# Substitutions in a nanobody against shikimate kinase

The target is shikimate kinase from Spirochaetales.

Target sequence: MMKEYLFFCGIKHCGKTTLGKIIADMMGCKCIDNDDLAYALMEGYPSIRTFFREQGKQAFMEKEVEGLRLFLQENKEPCIVSLGGGACDNEPLMELIKYYGKSVYLKVSEQVLLKRILVDGVPPFLDVSDPKGSFSRLYAIRNECYGKKCDIVVNLPDYPDVQDTARYLFARL

Starting nanobody, numbered sequentially along the chain: QLQLVESGGGLVQAGGSMRLSCAASRNIDYDYPGWHRQAPGKQRELVAKILIEVLLYADSVKGRFTISRDNTKNTVYLQMNSLKVEDTAVYYCAALDTRYKRRYWGQGTQVTVSS

Computed backbone of the complex, before any changes:
Amino acid sequence: MMKEYLFFCGIKHCGKTTLGKIIADMMGCKCIDNDDLAYALMEGYPSIRTFFREQGKQAFMEKEVEGLRLFLQENKEPCIVSLGGGACDNEPLMELIKYYGKSVYLKVSEQVLLKRILVDGVPPFLDVSDPKGSFSRLYAIRNECYGKKCDIVVNLPDYPDVQDTARYLFARL
Amino acid sequence: QLQLVESGGGLVQAGGSMRLSCAASRNIDYDYPGWHRQAPGKQRELVAKILIEVLLYADSVKGRFTISRDNTKNTVYLQMNSLKVEDTAVYYCAALDTRYKRRYWGQGTQVTVSS
Repeated sequence: MMKEYLFFCGIKHCGKTTLGKIIADMMGCKCIDNDDLAYALMEGYPSIRTFFREQGKQAFMEKEVEGLRLFLQENKEPCIVSLGGGACDNEPLMELIKYYGKSVYLKVSEQVLLKRILVDGVPPFLDVSDPKGSFSRLYAIRNECYGKKCDIVVNLPDYPDVQDTARYLFARL
Repeated sequence: QLQLVESGGGLVQAGGSMRLSCAASRNIDYDYPGWHRQAPGKQRELVAKILIEVLLYADSVKGRFTISRDNTKNTVYLQMNSLKVEDTAVYYCAALDTRYKRRYWGQGTQVTVSS
């Protein structure tokens, strides 16, 4: 029986949700953002950021797993799920998805990602005094983690038209 | 901005039924709509929620309450059967606006279950 989910993984700004929606439309299925499933279970919190600050990383990762598990147990039609940027740190999450389909690391070059990330200034997760150096260290850690844990790795080009990037990705799934 | 308007609350005898409606100002198919309630002196609690195609219920209402939606009317319903005095609360419609990653609430509607 050929049916399985595709779980899109990668560093923030790699295009998981944008490309996921385009490919889901091409395939006639849904694209679901796991952050939204997790946030739907964070009762009494005005944002994920507030939940993370008050309850911590472990509690956040538990909501990631709980939200996805509930969805996967009841949903009948395989679809595309974009995982949060820190998903590779969540071992229970990475084990859960193996039962339902394949993980796909959307790998974008460090230079391209840094350019995308800095569009609106240096974000809080980078060292303001050395944004390039701090991103290079983050990239190395995340690239190794996703490269080891994901079933499929796709080196994405930086095409001007995202539709061309989506067609490139689709051909390699 | 997303607006949510509840209706259908009121006074009902224990054992009775009531249906709540929540009209949304736009399509909320992917905004995980649901119902919460707050009894006097207690914290607001989840009653029922729609996660895409998954229906979630608090244990206290399973088998008695049914959440549903009409996407053509941007409306979410809560059918409440076999009502108990303990179900007395203000009932709030909520949705997660996934475009802005923010939860929105309606004004609330009072449900009072008399013995």

All structures and outcomes here come from computation, not from experiment.

## Trial 1

The binder gets tryptophan in place of Tyr30 and methionine in place of Tyr32, both in CDR1. The starting design, our baseline, has no reliable bound pose, so neither tyrosine has assignable contacts. Is predicted binding diminished in this variant?

Prediction: No, it is about the same. The variant also lacks a reliable pose, so there are no contacts to interpret. Neither substitution is kept.

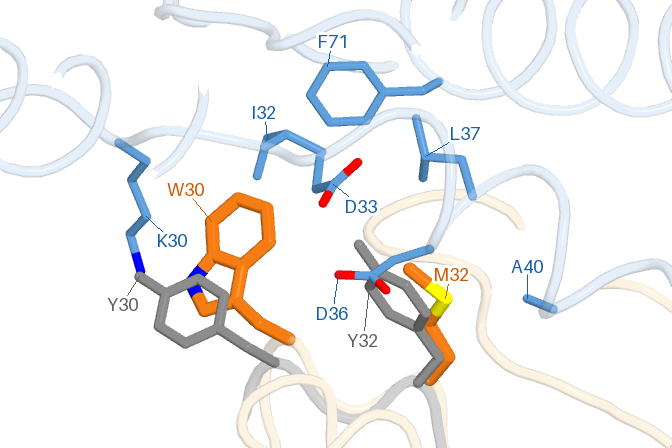
Tryptophan in place of Tyr30 and methionine in place of Tyr32 (old side chains gray, new ones orange), with target residues including Ile32, Asp36 and Leu37 in blue. These views use one predicted model apiece and draw its polar contacts as dashes; the text counts only contacts that most of the models share.

## Trial 2

The binder takes leucine in place of Ile52 in CDR2 and isoleucine in place of Leu96 in CDR3, where the old contacts are likewise unknown. Does this make a better or a worse predicted binder?

Prediction: Neither; it stays comparable. Each substitution moves a side-chain branch without changing size, and the binder's placement remains uncertain. The baseline stands.

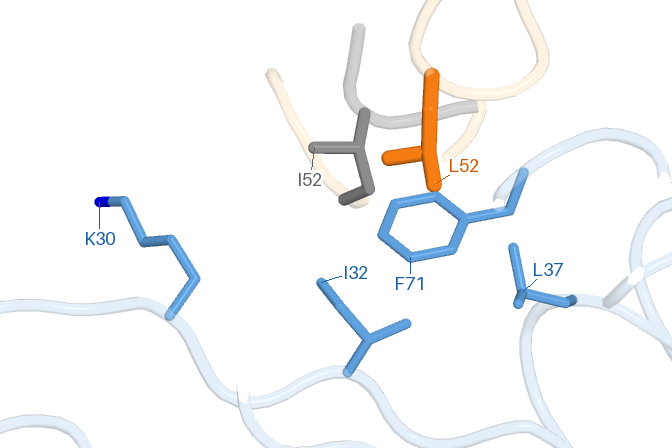
Leucine in place of Ile52, with target Lys30, Ile32, Leu37 and Phe71.

## Trial 3

This variant has glutamate in place of Val54 in CDR2 and isoleucine in place of Arg103 in CDR3. Neither old residue has established contacts. Is tighter or looser binding expected?

Prediction: Looser. Adding an acid and removing a base makes the binder more negative, but without a trustworthy pose the contacts cannot explain the decline. Both substitutions are dropped.

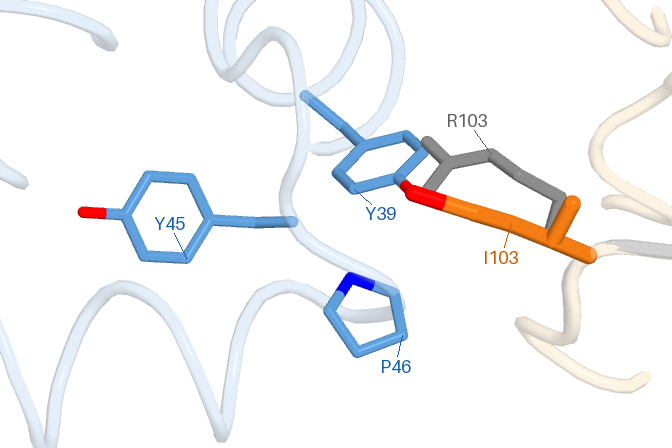
Isoleucine in place of Arg103, with the old binder laid onto the new pose beside target Tyr39, Tyr45 and Pro46.

## Trial 4

The only substitution is isoleucine in place of Leu96, a CDR3 residue with no defined partners in the baseline. Does it cost any predicted binding?

Prediction: No, it gains binding. The binder now adopts a definite pose, with Ile96 against Tyr39 and Ala40 of a target helix. Isoleucine branches closer to the backbone than leucine, which may fit this surface better. The contrast with trial 2 suggests that leucine at binder position 52 cancels the benefit. This variant becomes the baseline.

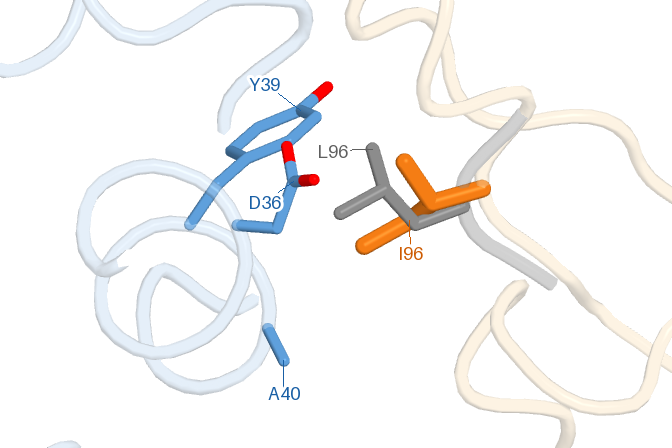
Isoleucine in place of Leu96, with target Asp36, Tyr39 and Ala40.

## Trial 5

The binder receives phenylalanine in place of Tyr30 in CDR1 and lysine in place of Arg102 in CDR3. The tyrosine rests against target Lys30 and Ile32, while the arginine only grazes target Tyr39. Is predicted binding diminished?

Prediction: No; it is enhanced. Binder Phe30 makes no lasting contact, and Lys102 still just brushes target Tyr39. However, binder Arg103 gains a hydrogen bond to the backbone of target Met42, so a small shift in pose may account for the gain. Neither substitution can be credited alone, and both enter the baseline.

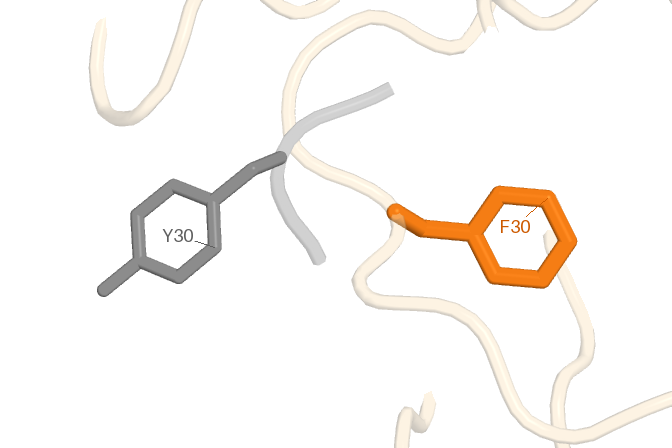
Phenylalanine in place of Tyr30, with the old binder laid onto the new pose and no target residue near enough to draw.

## Trial 6

Binder Leu56, in CDR2, lightly touches target Leu41 and Leu70. Does isoleucine in place of Leu56 give a better or a worse predicted binder?

Prediction: A better binder. Ile56 retains only a faint contact with target Leu70, and binder Leu46 loses its packing against target Glu43. These contacts do not explain the improvement. Ile56 is carried forward.

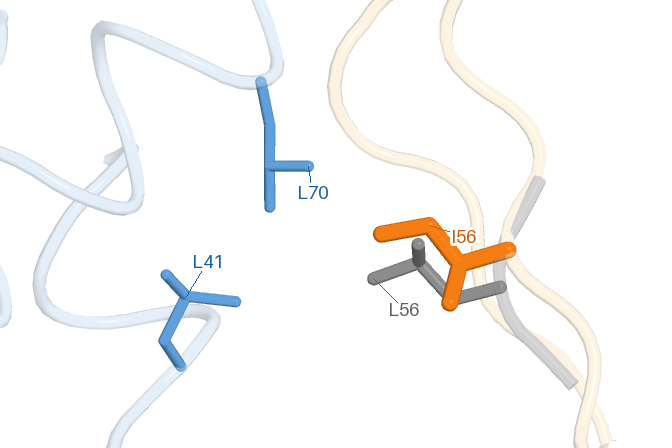
Isoleucine in place of Leu56, with target Leu41 and Leu70.

## Trial 7

In CDR2, binder Ile52 sits against the hydrophobic target residues Ile32 and Phe71. Is modelled binding tighter or looser with leucine in place of Ile52?

Prediction: Much looser. Leucine keeps both partners and also reaches target Leu37, so lost contacts are not the explanation. The patch probably favors isoleucine's particular shape, in agreement with the contrast between trials 2 and 4. The baseline keeps Ile52.

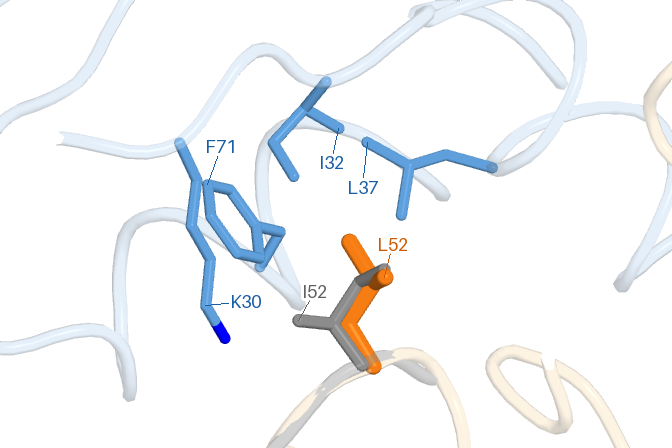
Leucine in place of Ile52, beside target Lys30, Ile32, Leu37 and Phe71.

## Trial 8

Binder Asp29, in CDR1, has no consistent contact with the target. Does threonine in place of Asp29 cost anything in predicted binding?

Prediction: Yes, a great deal is lost. Threonine finds no stable partner either, while binder Phe30 and Ile52 both gain contact with target Lys30. The contacts leave the loss unexplained, though aspartate may help set the loop's shape. The substitution is discarded.

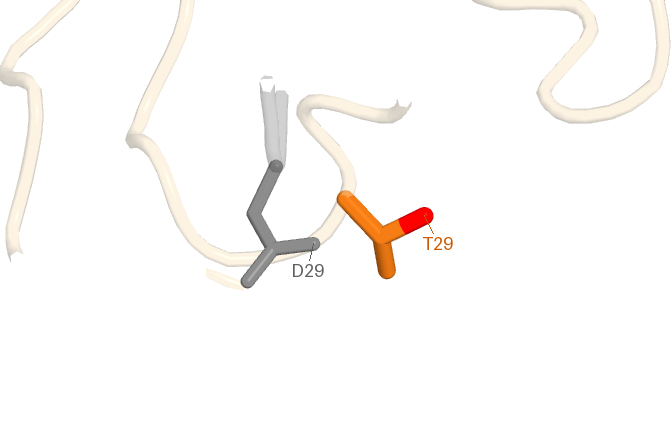
Threonine in place of Asp29, with no target residue close enough to show.

## Trial 9

Binder Ile96 lies against target Tyr39 and Ala40. Is predicted binding diminished with valine in place of Ile96 in CDR3?

Prediction: Yes, greatly diminished. Valine still meets target Tyr39 but no longer reaches Ala40, which binder Lys49 now packs against. Valine branches like isoleucine but is one carbon shorter. Since leucine also does worse here, the site seems to need both early branching and reach. Ile96 stays.

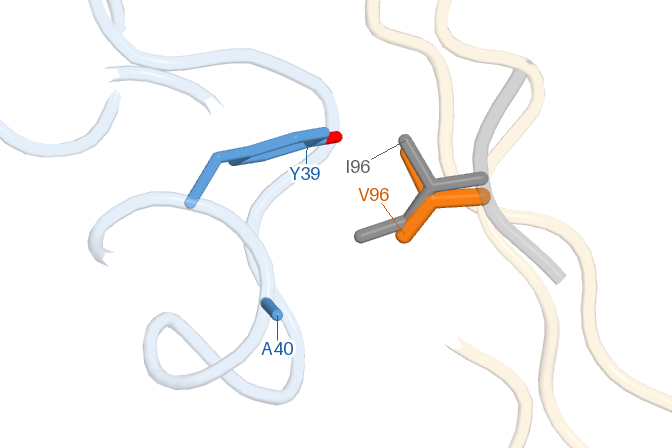
Valine in place of Ile96, with target Tyr39 and Ala40.

## Trial 10

The binder has glycine in place of Ile52 in CDR2 and isoleucine in place of Lys102 in CDR3. Ile52 contacts target Ile32 and Phe71, whereas the lysine skims target Tyr39 and Pro46. Should we expect a better or a worse binder?

Prediction: A far worse binder. No dependable pose remains. Glycine removes a hydrophobic side chain and makes the backbone more flexible, a plausible cause, although the substitution at position 102 may contribute. Neither is kept.

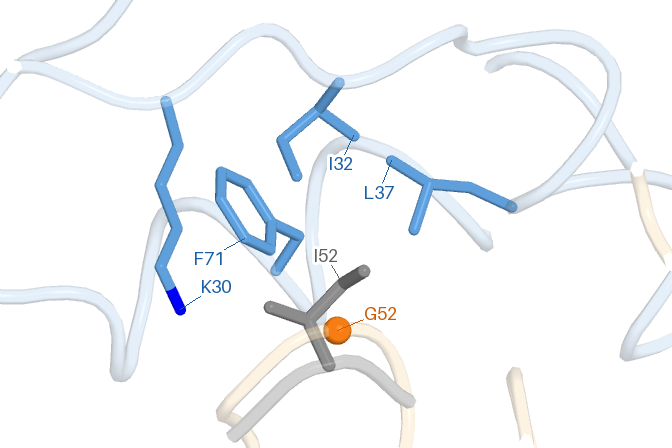
Glycine in place of Ile52, with target Lys30, Ile32, Leu37 and Phe71.

## Trial 11

Binder Glu53, in CDR2, makes only glancing contact with target Asn75. Is tighter or looser binding predicted with proline in place of Glu53?

Prediction: Much looser. Proline packs against target Phe71, Glu74 and Asn75, and binder Leu46 and Val54 gain contacts with target Glu43 and Leu70, respectively. Yet binder Ile52 loses both target Ile32 and Phe71. Proline's constrained backbone may pull this neighbor off its patch, outweighing the added contacts. The baseline is unchanged.

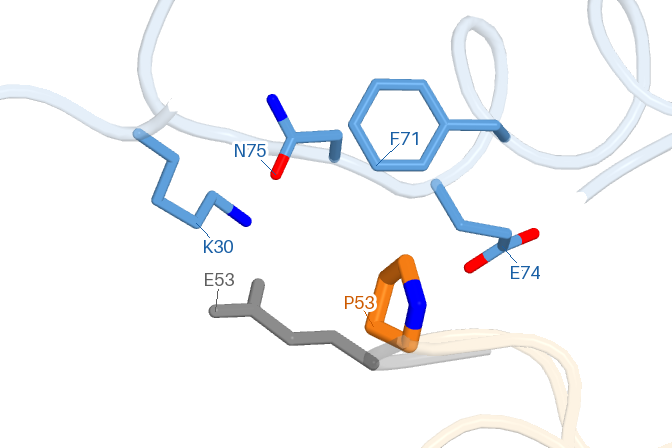
Proline in place of Glu53, with target Lys30, Phe71, Glu74 and Asn75.

## Trial 12

CDR2 receives isoleucine in place of Leu51 and valine in place of Glu53. The leucine touches target Leu37 and Leu41, and the glutamate just reaches target Asn75. Does the pair cost any predicted binding?

Prediction: No, it gains binding. Binder Ile51 lies against target Ala40 and Leu41, and Val53 against target Glu74 and Asn75. Binder Asp31 also gains a salt bridge to target Lys30, and binder Val54 meets target Leu70. Valine may improve packing while removing a negative charge near target Glu74, but its effect cannot be separated from that of Ile51. Both join the baseline.

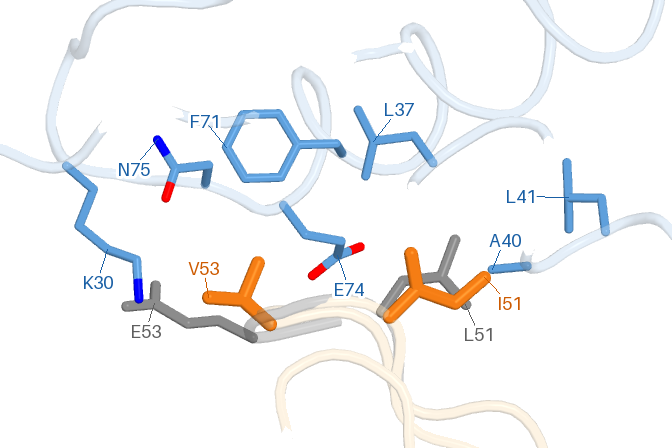
Isoleucine in place of Leu51 and valine in place of Glu53, with target residues including Ala40, Leu41, Glu74 and Asn75.

## Trial 13

The binder takes methionine in place of Lys49 in CDR2 and phenylalanine in place of Ile96 in CDR3. The lysine forms a salt bridge with target Glu43 and a hydrogen bond to the backbone of target Ala40. The isoleucine rests on target Tyr39 and Ala40. Is predicted binding diminished?

Prediction: Yes, severely. The binder no longer has a well-defined pose. Methionine cannot reproduce lysine's polar bonds, and phenylalanine may be too bulky against the helix, so either or both could be responsible. Both are dropped.

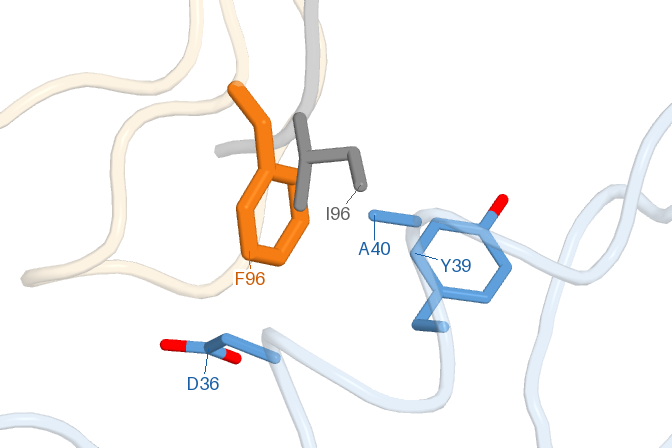
Phenylalanine in place of Ile96, with target Asp36, Tyr39 and Ala40.

## Trial 14

This variant has tyrosine in place of Asp31 in CDR1 and phenylalanine in place of Arg103 in CDR3. The aspartate forms a salt bridge with target Lys30. The arginine lies against target Tyr39 and shares backbone-mediated hydrogen bonds with it. Is the predicted binder better or worse?

Prediction: Far worse. Binder Tyr31 has no persistent partner, and Phe103 touches target Tyr39 without the hydrogen bonds. Binder Ile51 and Lys101 also lose packing against target Leu41 and Asp35, respectively. The aromatic rings probably cannot make up for the lost polar bonds, though each substitution's share is unknown. Neither is retained.

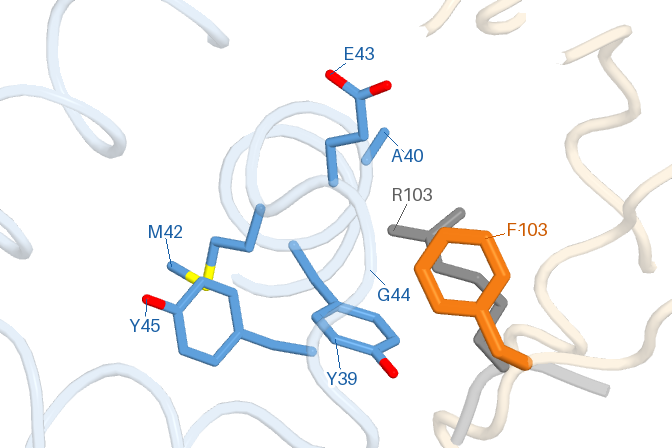
Phenylalanine in place of Arg103, with target residues including Tyr39, Met42 and Tyr45.

## Trial 15

CDR2 gets methionine in place of Ile52 and glutamine in place of Val53. In this baseline, the isoleucine contacts target Ile32, Leu37 and Phe71, and the valine contacts target Glu74 and Asn75. Is tighter or looser binding expected?

Prediction: Much looser. The binder cannot be placed with confidence. Longer, flexible side chains may fit this surface less well than compact, branched ones, but the trial isolates neither substitution. The baseline stands.

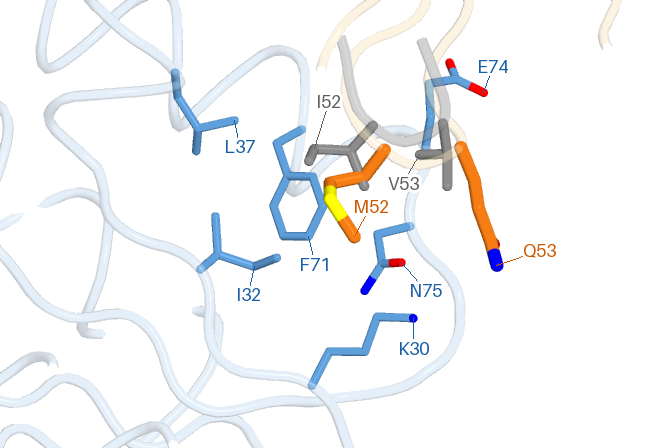
Methionine in place of Ile52 and glutamine in place of Val53, with target residues including Ile32, Phe71, Glu74 and Asn75.

## Trial 16

The binder carries methionine in place of Tyr32 in CDR1 and arginine in place of Lys101 in CDR3. The tyrosine covers target Asp36, Leu37 and Ala40. The lysine forms salt bridges with target Asp33 and Asp36 and touches target Asp35. Is there a cost in predicted binding?

Prediction: No cost; binding holds about level. Methionine keeps target Asp36 and Leu37, while arginine preserves the lysine's contacts and adds target Tyr39 and Ile48. Binder Val53 gains target Phe71, but binder Asp31 loses its salt bridge and Arg103 its hydrogen bonds with target Tyr39. Gains and losses plausibly cancel. The pair is not carried forward.

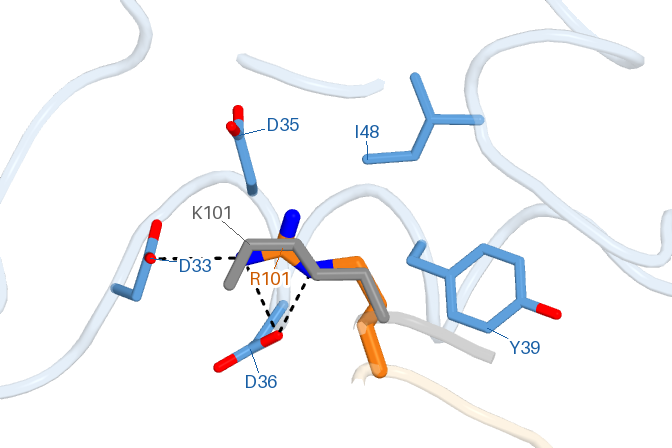
Arginine in place of Lys101, with target Asp33, Asp35, Asp36, Tyr39 and Ile48.

## Trial 17

CDR1 receives phenylalanine in place of Ile28 and alanine in place of Pro33. Neither old residue holds a steady contact with the target. Is predicted binding diminished?

Prediction: No; it is enhanced. The new residues make no lasting contact either. Binder Val53 gains target Phe71, while binder Asp31 loses its salt bridge to target Lys30 and binder Tyr32 loses target Ala40. The benefit may be indirect, through the shape of CDR1, but the contacts do not settle this. Both substitutions enter the baseline.

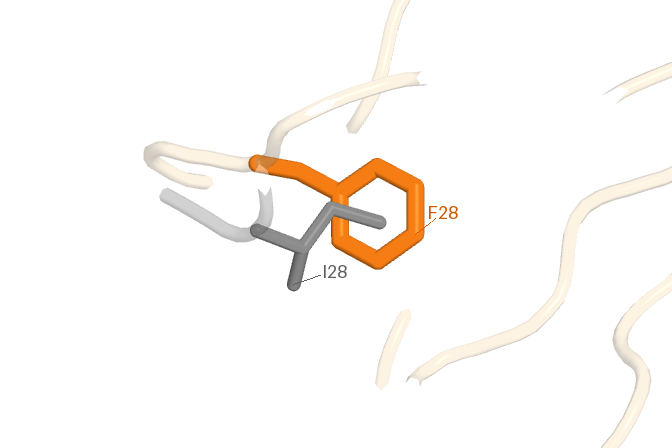
Phenylalanine in place of Ile28, with no target residue near enough to appear.

## Trial 18

The binder has arginine in place of Tyr32 in CDR1 and lysine in place of Thr98 in CDR3. Both old residues lie against target Asp36, and the tyrosine also meets target Leu37. Does this make a better or a worse predicted binder?

Prediction: A far worse binder. The pose becomes uncertain. Although target Asp36 is acidic, binder Lys101 already pairs with it, and further long, positive side chains may crowd the site and disrupt packing. Neither substitution is kept.

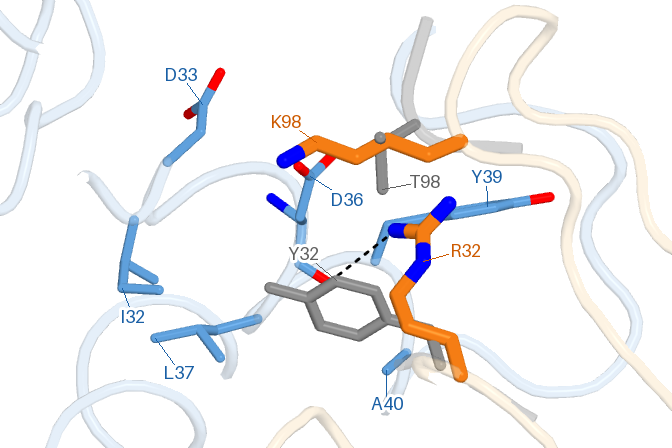
Arginine in place of Tyr32 and lysine in place of Thr98, with target residues including Asp33, Asp36 and Leu37.

## What the predictions favor

The best design overall comes from trial 17 and is predicted to bind far better than the start. It carries the substituted residues Phe28, Phe30, Ala33, Ile51, Val53, Ile56, Ile96 and Lys102.

Final sequence: QLQLVESGGGLVQAGGSMRLSCAASRNFDFDYAGWHRQAPGKQRELVAKIIIVVLIYADSVKGRFTISRDNTKNTVYLQMNSLKVEDTAVYYCAAIDTRYKKRYWGQGTQVTVSS

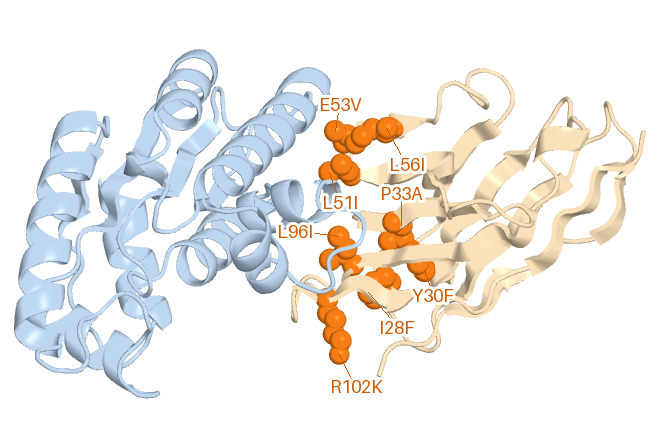
The whole final complex, with the target pale blue, the binder pale orange and side chains that differ from the start as orange spheres.

The predictions favor compact, branched hydrophobic side chains across much of the interface. In CDR2, Ile51 meets target Ala40 and Leu41, Ile52 meets target Ile32 and Phe71, and Val53 and Val54 together cover target Leu70, Phe71, Glu74 and Asn75. In CDR3, Ile96 rests on target Tyr39 and Ala40. Shape appears critical at binder positions 52 and 96, where even close relatives of isoleucine do worse.

Around this packing, the favored design uses specific polar partners. Binder Lys49 and framework His36 engage target Glu43, binder Lys101 pairs with target Asp33 and Asp36, and binder Arg103 hydrogen-bonds to the backbone of target Tyr39 and Met42. Uncharged binder Tyr32 and Thr98 lie against target Asp36. Methionine at binder position 32 and arginine at 101 are tolerated together.

On the binder, the predictions argue against proline at 53 and threonine at 29, even though the latter makes no steady target contact. From paired substitutions, and so less certainly, they also disfavor glycine or methionine at 52, a bulky ring at 96, hydrophobic replacements for Lys49 or Arg103, and added positive charge at 32 and 98.